A loop histidine stood out in this site on the target, a Sphingomonadales protein annotated as twin-arginine translocation pathway signal. The starting binder, a 118-residue nanobody, met it with a phenylalanine, a leucine and an arginine.

Target sequence: MQTTLDERLVSQPSRLPDLSRRRLIGGAAIGGMAALFPFKAMAWGGEMRLAIRNVHNNESVDAVFARGGQFVPDGLAELNHGLRDWRTGETTMMDRRLLALLVQLREKLELTGRSKIDLISGYRSPHTNAALRARGGAHTGVASQSQHMLGKATDITVPGVSLERLHGAAMALGGGGVGYYPRDGFVHVDTGRVRHW

Starting nanobody, numbered sequentially rather than by an antibody scheme: DVQLVESGGGLVQPGGSLRLSCVASGFVFNRLSMGWVRQAPGKGLEWVSEIKASGTTKYADSVKGRFAISRDNAKNTLYLQMNRLKPEDTAVYYCARGEDKFDLMDYAGQGTQVTVSS

Backbone model:
Amino acid sequence: MQTTLDERLVSQPSRLPDLSRRRLIGGAAIGGMAALFPFKAMAWGGEMRLAIRNVHNNESVDAVFARGGQFVPDGLAELNHGLRDWRTGETTMMDRRLLALLVQLREKLELTGRSKIDLISGYRSPHTNAALRARGGAHTGVASQSQHMLGKATDITVPGVSLERLHGAAMALGGGGVGYYPRDGFVHVDTGRVRHW
Amino acid sequence: DVQLVESGGGLVQPGGSLRLSCVASGFVFNRLSMGWVRQAPGKGLEWVSEIKASGTTKYADSVKGRFAISRDNAKNTLYLQMNRLKPEDTAVYYCARGEDKFDLMDYAGQGTQVTVSS
Repeated sequence: MQTTLDERLVSQPSRLPDLSRRRLIGGAAIGGMAALFPFKAMAWGGEMRLAIRNVHNNESVDAVFARGGQFVPDGLAELNHGLRDWRTGETTMMDRRLLALLVQLREKLELTGRSKIDLISGYRSPHTNAALRARGGAHTGVASQSQHMLGKATDITVPGVSLERLHGAAMALGGGGVGYYPRDGFVHVDTGRVRHW
Repeated sequence: DVQLVESGGGLVQPGGSLRLSCVASGFVFNRLSMGWVRQAPGKGLEWVSEIKASGTTKYADSVKGRFAISRDNAKNTLYLQMNRLKPEDTAVYYCARGEDKFDLMDYAGQGTQVTVSS
């Protein structure tokens, strides 16, 4: 183990190929490893864009986060802000696979233009997650390793789309965990292990 | 900024009725659970009732059958109809909103006083 190799690795020009290798390492057609980028956006130098409204504070973000097969840092930063822990204000680097999954979900639902996804919950800081676990008592539904704490999950609904349709689309995509909460009015999607509840 | 403004409290005789209202702003009202909590003099907060985004309602045992919660999403307004009021219902009533799927609530309003006294 070489903890001091960072100096030698900092100058490596291969960082850009890392994104390309993930796209190519799948060995299959673009669909296998290109799950980070929807085929339409990747194939034609198109854009990946998300419009999100946080239902807790009425904030909206509408950002392009990938273009021409490359991530757009300013767009990622806008989405990280929009998906931040609204209770504490803390941001994290949201999982890029999650952002791509949300784009795929929009496409599967045939959403157009600037239709927004309503965000019930995004990133949960360790502080917020611990507080929610404590409030729920000994028998909480809040996991100590919540995908929300890893920036890999959102609880969402989509105006004009029934919760059942949203749930069905999320299940069909198979991008990670899917939780169905019809009484609370949202669907949980994450990029962890494929599972549902 | 999130605002919850309660109204409709007052002095009422035992057996009487009151209707509380709560006007909400600063968040997407129809996407969140809403509810009522109360604080009697010298006591802690007591959960009273909740209405989910789906419209499903829940009540504390102490008020079930006497209170009815409702919401008007077009007006961003939450209601609590309180019937057959008892002296033990005397409290400041606060409008609250749900935090997530765990039936947890937070509140930000000033509350409205309900006093049930002969």

Nothing was measured experimentally; all structures and binding effects were computed. Each candidate was made from the working design, the best one so far.

## Candidate 1: F102Y/M105F

The binder was changed by F102Y/M105F, and predicted binding improved. Binder Phe102 had rested against target Val142. In a shifted pose, tyrosine kept that contact, reached target Leu132 and hydrogen-bonded to Arg124, although binder Lys52 lost its salt bridge to target Asp184. Neither residue at binder position 105 made a lasting contact. The added hydroxyl offered a plausible explanation, but the replacements were not tested separately. Both were carried forward.

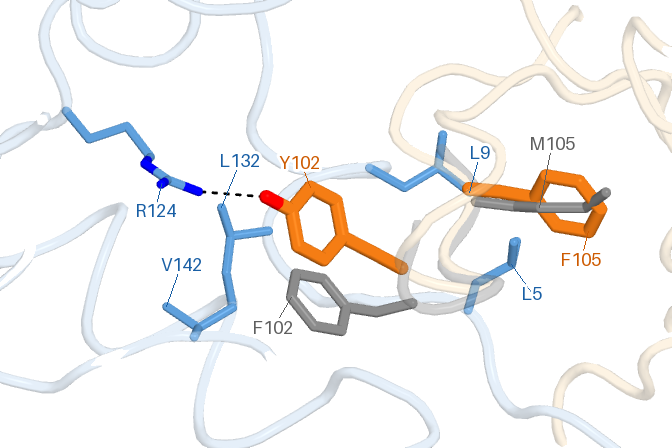
F102Y/M105F near target Leu5, Leu9, Arg124, Leu132 and Val142, with the old binder laid onto the new pose (old side chains gray, new ones orange, target residues blue). Each close-up shows one of several predicted models, with close polar atoms joined by dashes; the discussion ignores those that don't recur across predictions.

## Candidate 2: D100P

D100P appeared to improve binding in the model. Binder Asp100 had lain against target Asp184, an acid beside an acid. The pose shifted, and proline touched target Ile120 and Phe186 as well as Asp184. A neutral ring probably suited this partly hydrophobic patch better than a carboxylate. Pro100 joined the working design.

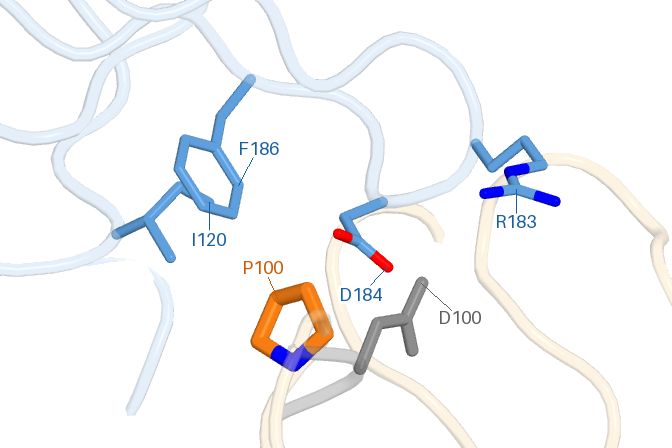
D100P beside target Ile120, Arg183, Asp184 and Phe186.

## Candidate 3: L104G

Bearing L104G, the binder was predicted to bind more strongly. Its leucine had leaned on Arg135, in a target helix. Glycine hydrogen-bonded to that arginine through the backbone instead, and binder Asp106 gained a salt bridge to it. Removing the bulky side chain may have let these polar partners approach. The replacement was kept.

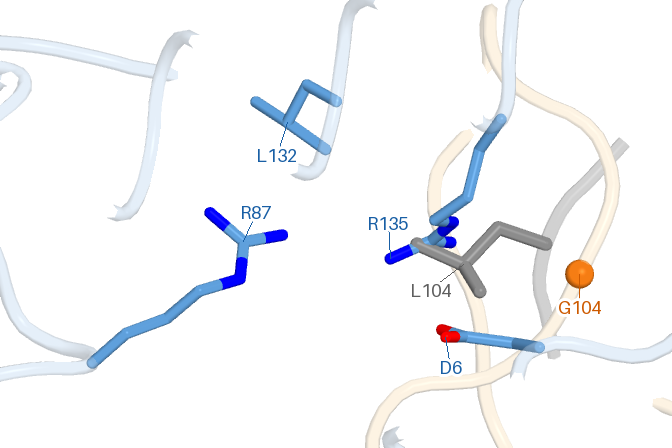
L104G with target Asp6, Arg87, Leu132 and Arg135.

## Candidate 4: G26N/L32Y

G26N/L32Y was computed to be strongly affinity-reducing and was discarded. Binder Gly26 had grazed target His56, Asn57 and Asn58, while binder Leu32 sat against target Val55 and His56. The variant could not be placed reliably, so crowding by either larger residue remained only a guess.

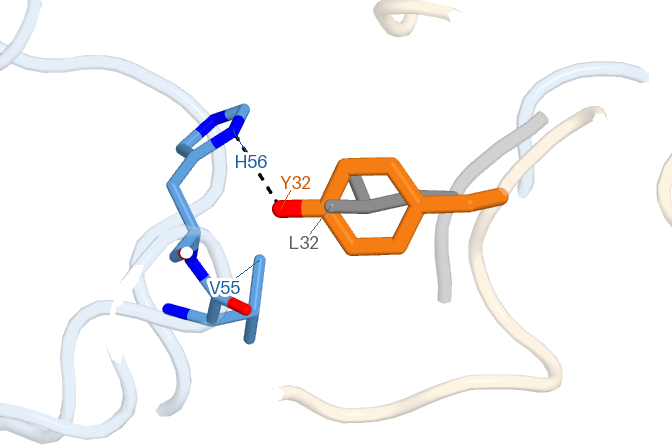
L32Y beside target Val55 and His56.

## Candidate 5: V28R/S54Y

Checked in silico, V28R/S54Y looked like a large downgrade. Binder Arg28 preserved valine's contacts with target Arg53 and Val55, including the backbone hydrogen bond to Val55, but brought a positive charge close to Arg53. Binder Tyr54 spread across target Arg183, Asp184 and Gly185, where serine had only brushed Arg183. Either charge repulsion or the bulky ring could have been responsible, and neither replacement was kept.

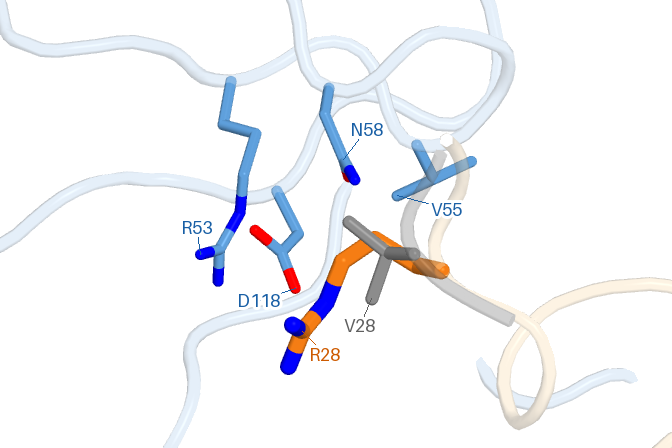
V28R with target Arg53, Val55, Asn58 and Asp118.

## Candidate 6: F27N/D106W

The binder was changed by F27N/D106W, and a severe loss of predicted binding followed. Binder Phe27 had lain against target His56. Binder Asp106, though near target Asp6, had touched Trp86 and formed salt bridges with Arg87 and Arg135. No trustworthy pose emerged for the variant. Losing the ring, the acid or both may have mattered, and the pair was dropped.

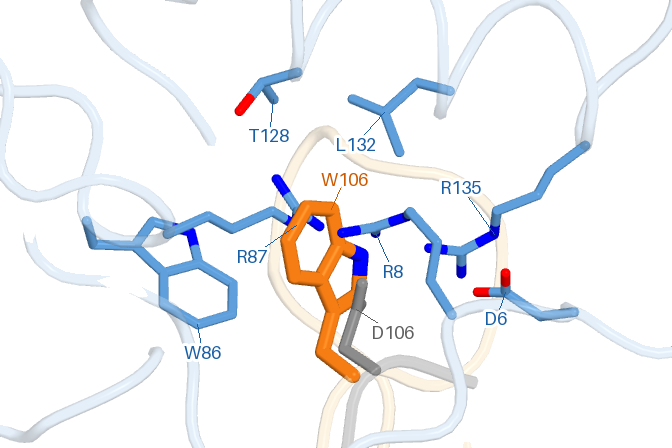
D106W laid onto the earlier design's pose, near target Asp6, Trp86, Arg87 and Arg135.

## Candidate 7: Y59H

Y59H appeared to leave modelled binding about the same. Binder Tyr59 had scarcely reached target Gln2, and histidine found no stable partner, although binder Leu4 gained a backbone hydrogen bond to that glutamine. The position seemed peripheral, and the working design retained tyrosine.

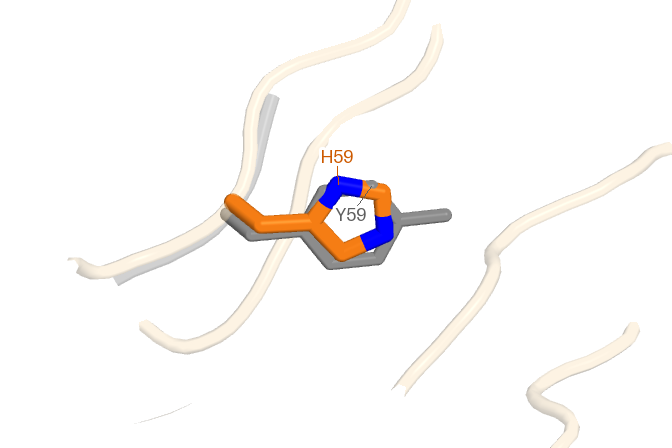
Y59H, with no target residue close enough to draw.

## Candidate 8: G98T

With G98T, the binder was predicted to bind far less strongly. Neither residue contacted the target consistently. Elsewhere, binder Glu99, Lys101 and Tyr102 lost packing against target His56, Asp184 and Val142, respectively, while binder Lys52 and Ser54 gained contacts around target Arg183. These mixed changes did not explain so large a loss. The loop may have needed the small size or flexibility of Gly98, which stayed.

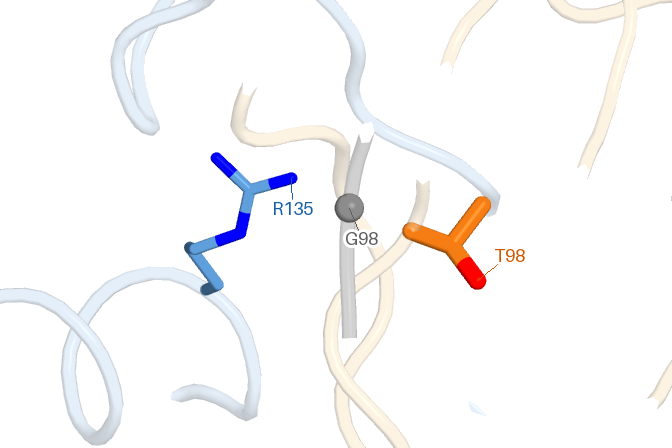
G98T near target Arg135.

## Candidate 9: E99Q

The prediction classed E99Q as strongly affinity-reducing. Binder Glu99 had hydrogen-bonded to target His56 and formed a salt bridge with Arg87. Glutamine made only a hydrogen bond to Arg87. The pose moved, and binder Asp106 also lost its hold on target Trp86 and Arg87. Because glutamine has nearly the shape of glutamate, the missing charge was the likely cause. Glu99 was retained.

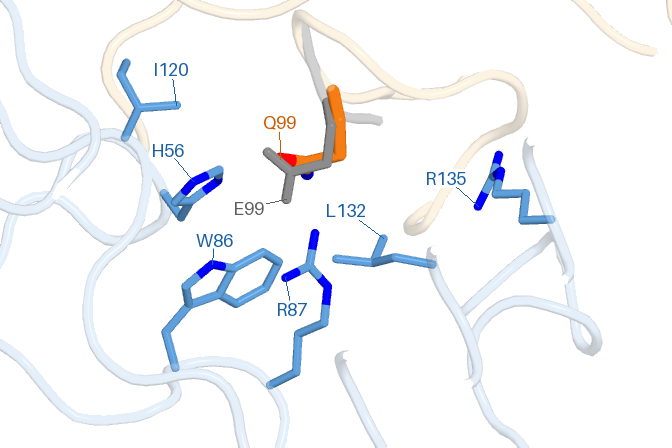
E99Q among target His56, Trp86, Arg87 and Arg135.

## Candidate 10: F27M/S54H

In silico, F27M/S54H looked like a downgrade. Binder Met27 only skimmed target Val55, His56 and Asn58, whereas phenylalanine had sat against His56. Binder His54 engaged target Arg183 more closely than serine had, hydrogen-bonding to its backbone, but binder Glu99 lost its hydrogen bond to target His56. A looser fit around that histidine was one possible cause, though the effects were not separated. Both replacements were set aside.

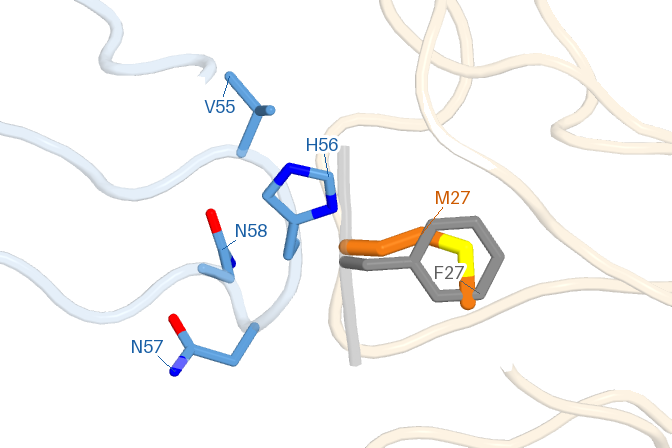
F27M beside target Val55, His56, Asn57 and Asn58.

## Candidate 11: K101G/D103N

The binder was changed by K101G/D103N, and predicted binding strengthened. Binder Lys101 had contacted target Thr140, Tyr181, Asp184 and Phe186. Glycine instead used its backbone to hydrogen-bond with target Asp184 and the backbones of Ala138 and His139. Binder Asp103 had made a backbone hydrogen bond to target Arg135, whereas asparagine nestled against both Arg135 and Gly136 and bonded to their backbones.

Binder Lys52 also recovered its salt bridge to target Asp184. Together, the replacements seemed to let binder and target loops meet main chain to main chain, and both entered the working design.

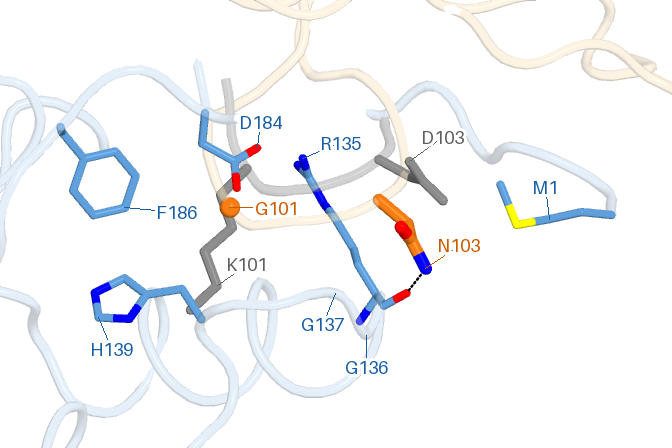
K101G/D103N with target Arg135, Gly136, His139, Asp184 and Phe186.

## Candidate 12: F27I

F27I appeared to impair modelled binding and was not kept. Isoleucine made only glancing contact with target Val55 and His56, and binder Arg97 also lost its packing against that histidine. This single replacement suggested that a flat aromatic ring suited target His56 better than hydrophobicity alone, consistent with the earlier candidates carrying asparagine or methionine here.

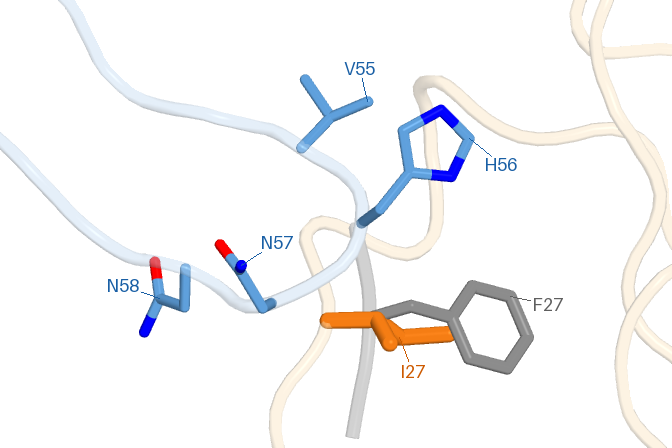
F27I beside target Val55, His56, Asn57 and Asn58.

## Candidate 13: T56R/E99H

Bearing T56R/E99H, the binder was expected to bind much less strongly. Binder Thr56 had hardly touched target Arg183. Arginine lay against that like charge and paired with target Asp184, while binder Lys52 lost both partners in a shifted pose. Binder His99 exchanged glutamate's bonds to target His56 and Arg87 for a hydrogen bond to Ser121. The loss of the acid echoed E99Q, although T56R may have contributed. Neither was adopted.

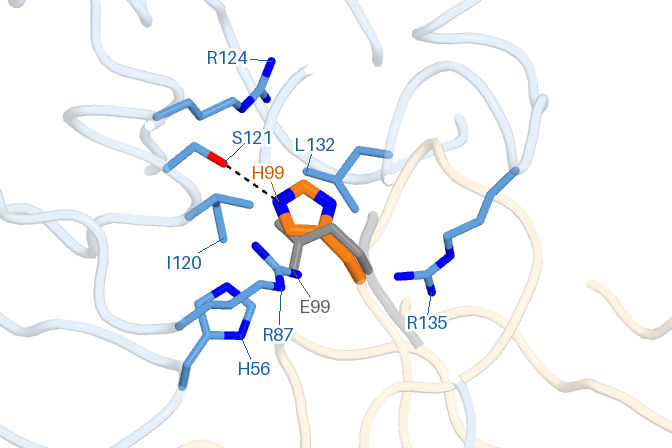
E99H among target His56, Arg87, Ser121 and Leu132.

## Candidate 14: Y107P

Y107P was computed to be affinity-reducing. Binder Tyr107 had rested on target Val10, and proline made no persistent contact. Binder Leu32, Ser54 and Arg97 also lost contacts, suggesting that proline's constrained backbone disturbed the wider fit. Tyrosine remained.

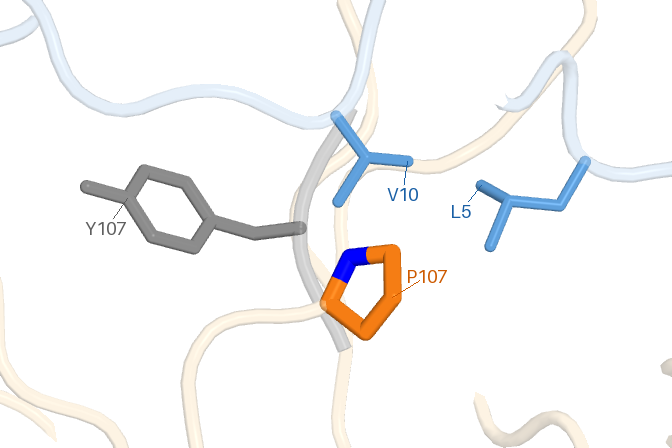
Y107P near target Leu5 and Val10.

## Candidate 15: V28M

Checked computationally, V28M made little difference. Methionine preserved valine's contacts with target Arg53 and Val55, including the backbone hydrogen bond, and also reached Asp118. Binder Asn103 meanwhile lost its packing against target Arg135. Binder position 28 apparently tolerated a longer neutral side chain without benefiting from it, and valine stayed.

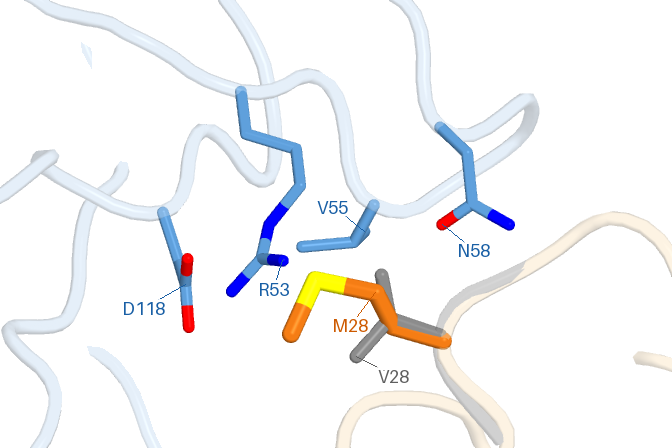
V28M with target Arg53, Val55, Asn58 and Asp118.

## Candidate 16: R31M/G101T

The binder was changed by R31M/G101T, and predicted binding fell sharply. Binder Met31 still touched target Val55 and Thr157 but could not reproduce arginine's salt bridge to Asp118. In a shifted pose, binder Thr101 contacted target Leu132 and Thr140, giving up glycine's hydrogen bonds to Ala138, His139 and Asp184. Either loss could have accounted for the decline, and the working design was unchanged.

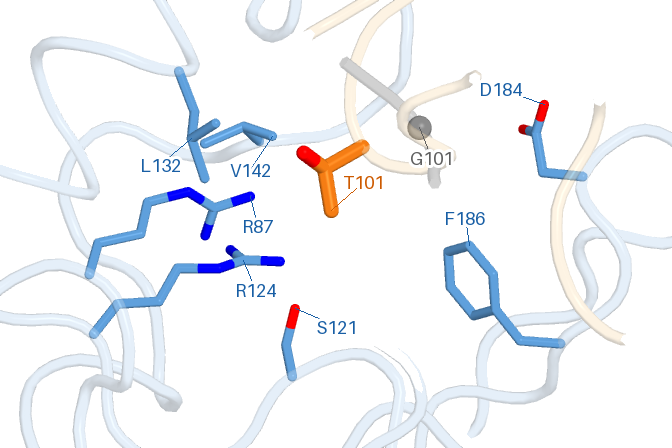
G101T among target Arg124, Leu132, Val142, Asp184 and Phe186.

## The resulting design

Candidate 11 was the best overall, with far better predicted binding than the start. It carried D100P/K101G/F102Y/D103N/L104G/M105F, all in the nanobody's third binding loop.

Final sequence: DVQLVESGGGLVQPGGSLRLSCVASGFVFNRLSMGWVRQAPGKGLEWVSEIKASGTTKYADSVKGRFAISRDNAKNTLYLQMNRLKPEDTAVYYCARGEPGYNGFDYAGQGTQVTVSS

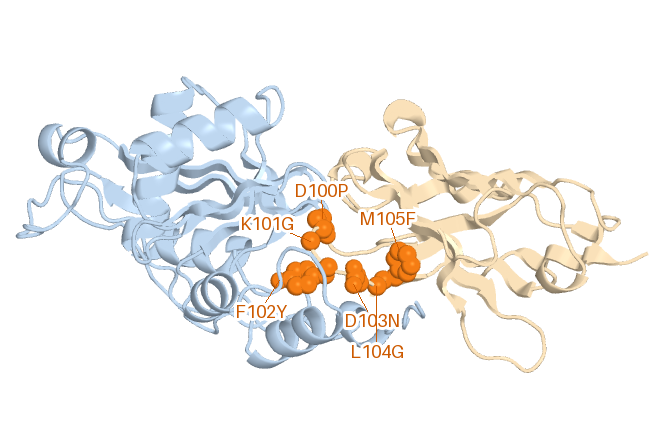
The whole final complex, with the target pale blue, the binder pale orange and side chains that differ from the start as orange spheres.

Around target Val55 and His56, the predictions favored a binder with an aromatic ring at 27 and neutral aliphatic side chains at 28 and 32. They also favored complementary charges: binder Glu99 and Asp106 facing target Arg87, with Asp106 also reaching Arg135, and binder Arg31 and Lys52 facing target Asp118 and Asp184, respectively. Of these charges, only Glu99 was tested alone.

In the binder's third loop, the preferred arrangement placed Pro100 against target Ile120 and Phe186, Tyr102 against target Arg124 and Leu132, and Tyr107 against target Val10. Binder Gly101, Asn103 and Gly104 lay along target residues 135 to 139, where backbone hydrogen bonding seemed more useful than bulk. The predictions argued most clearly against neutralizing binder Glu99, putting threonine at 98 or proline at 107, and removing the ring at 27. More tentatively, they argued against placing a positive charge beside target Arg53.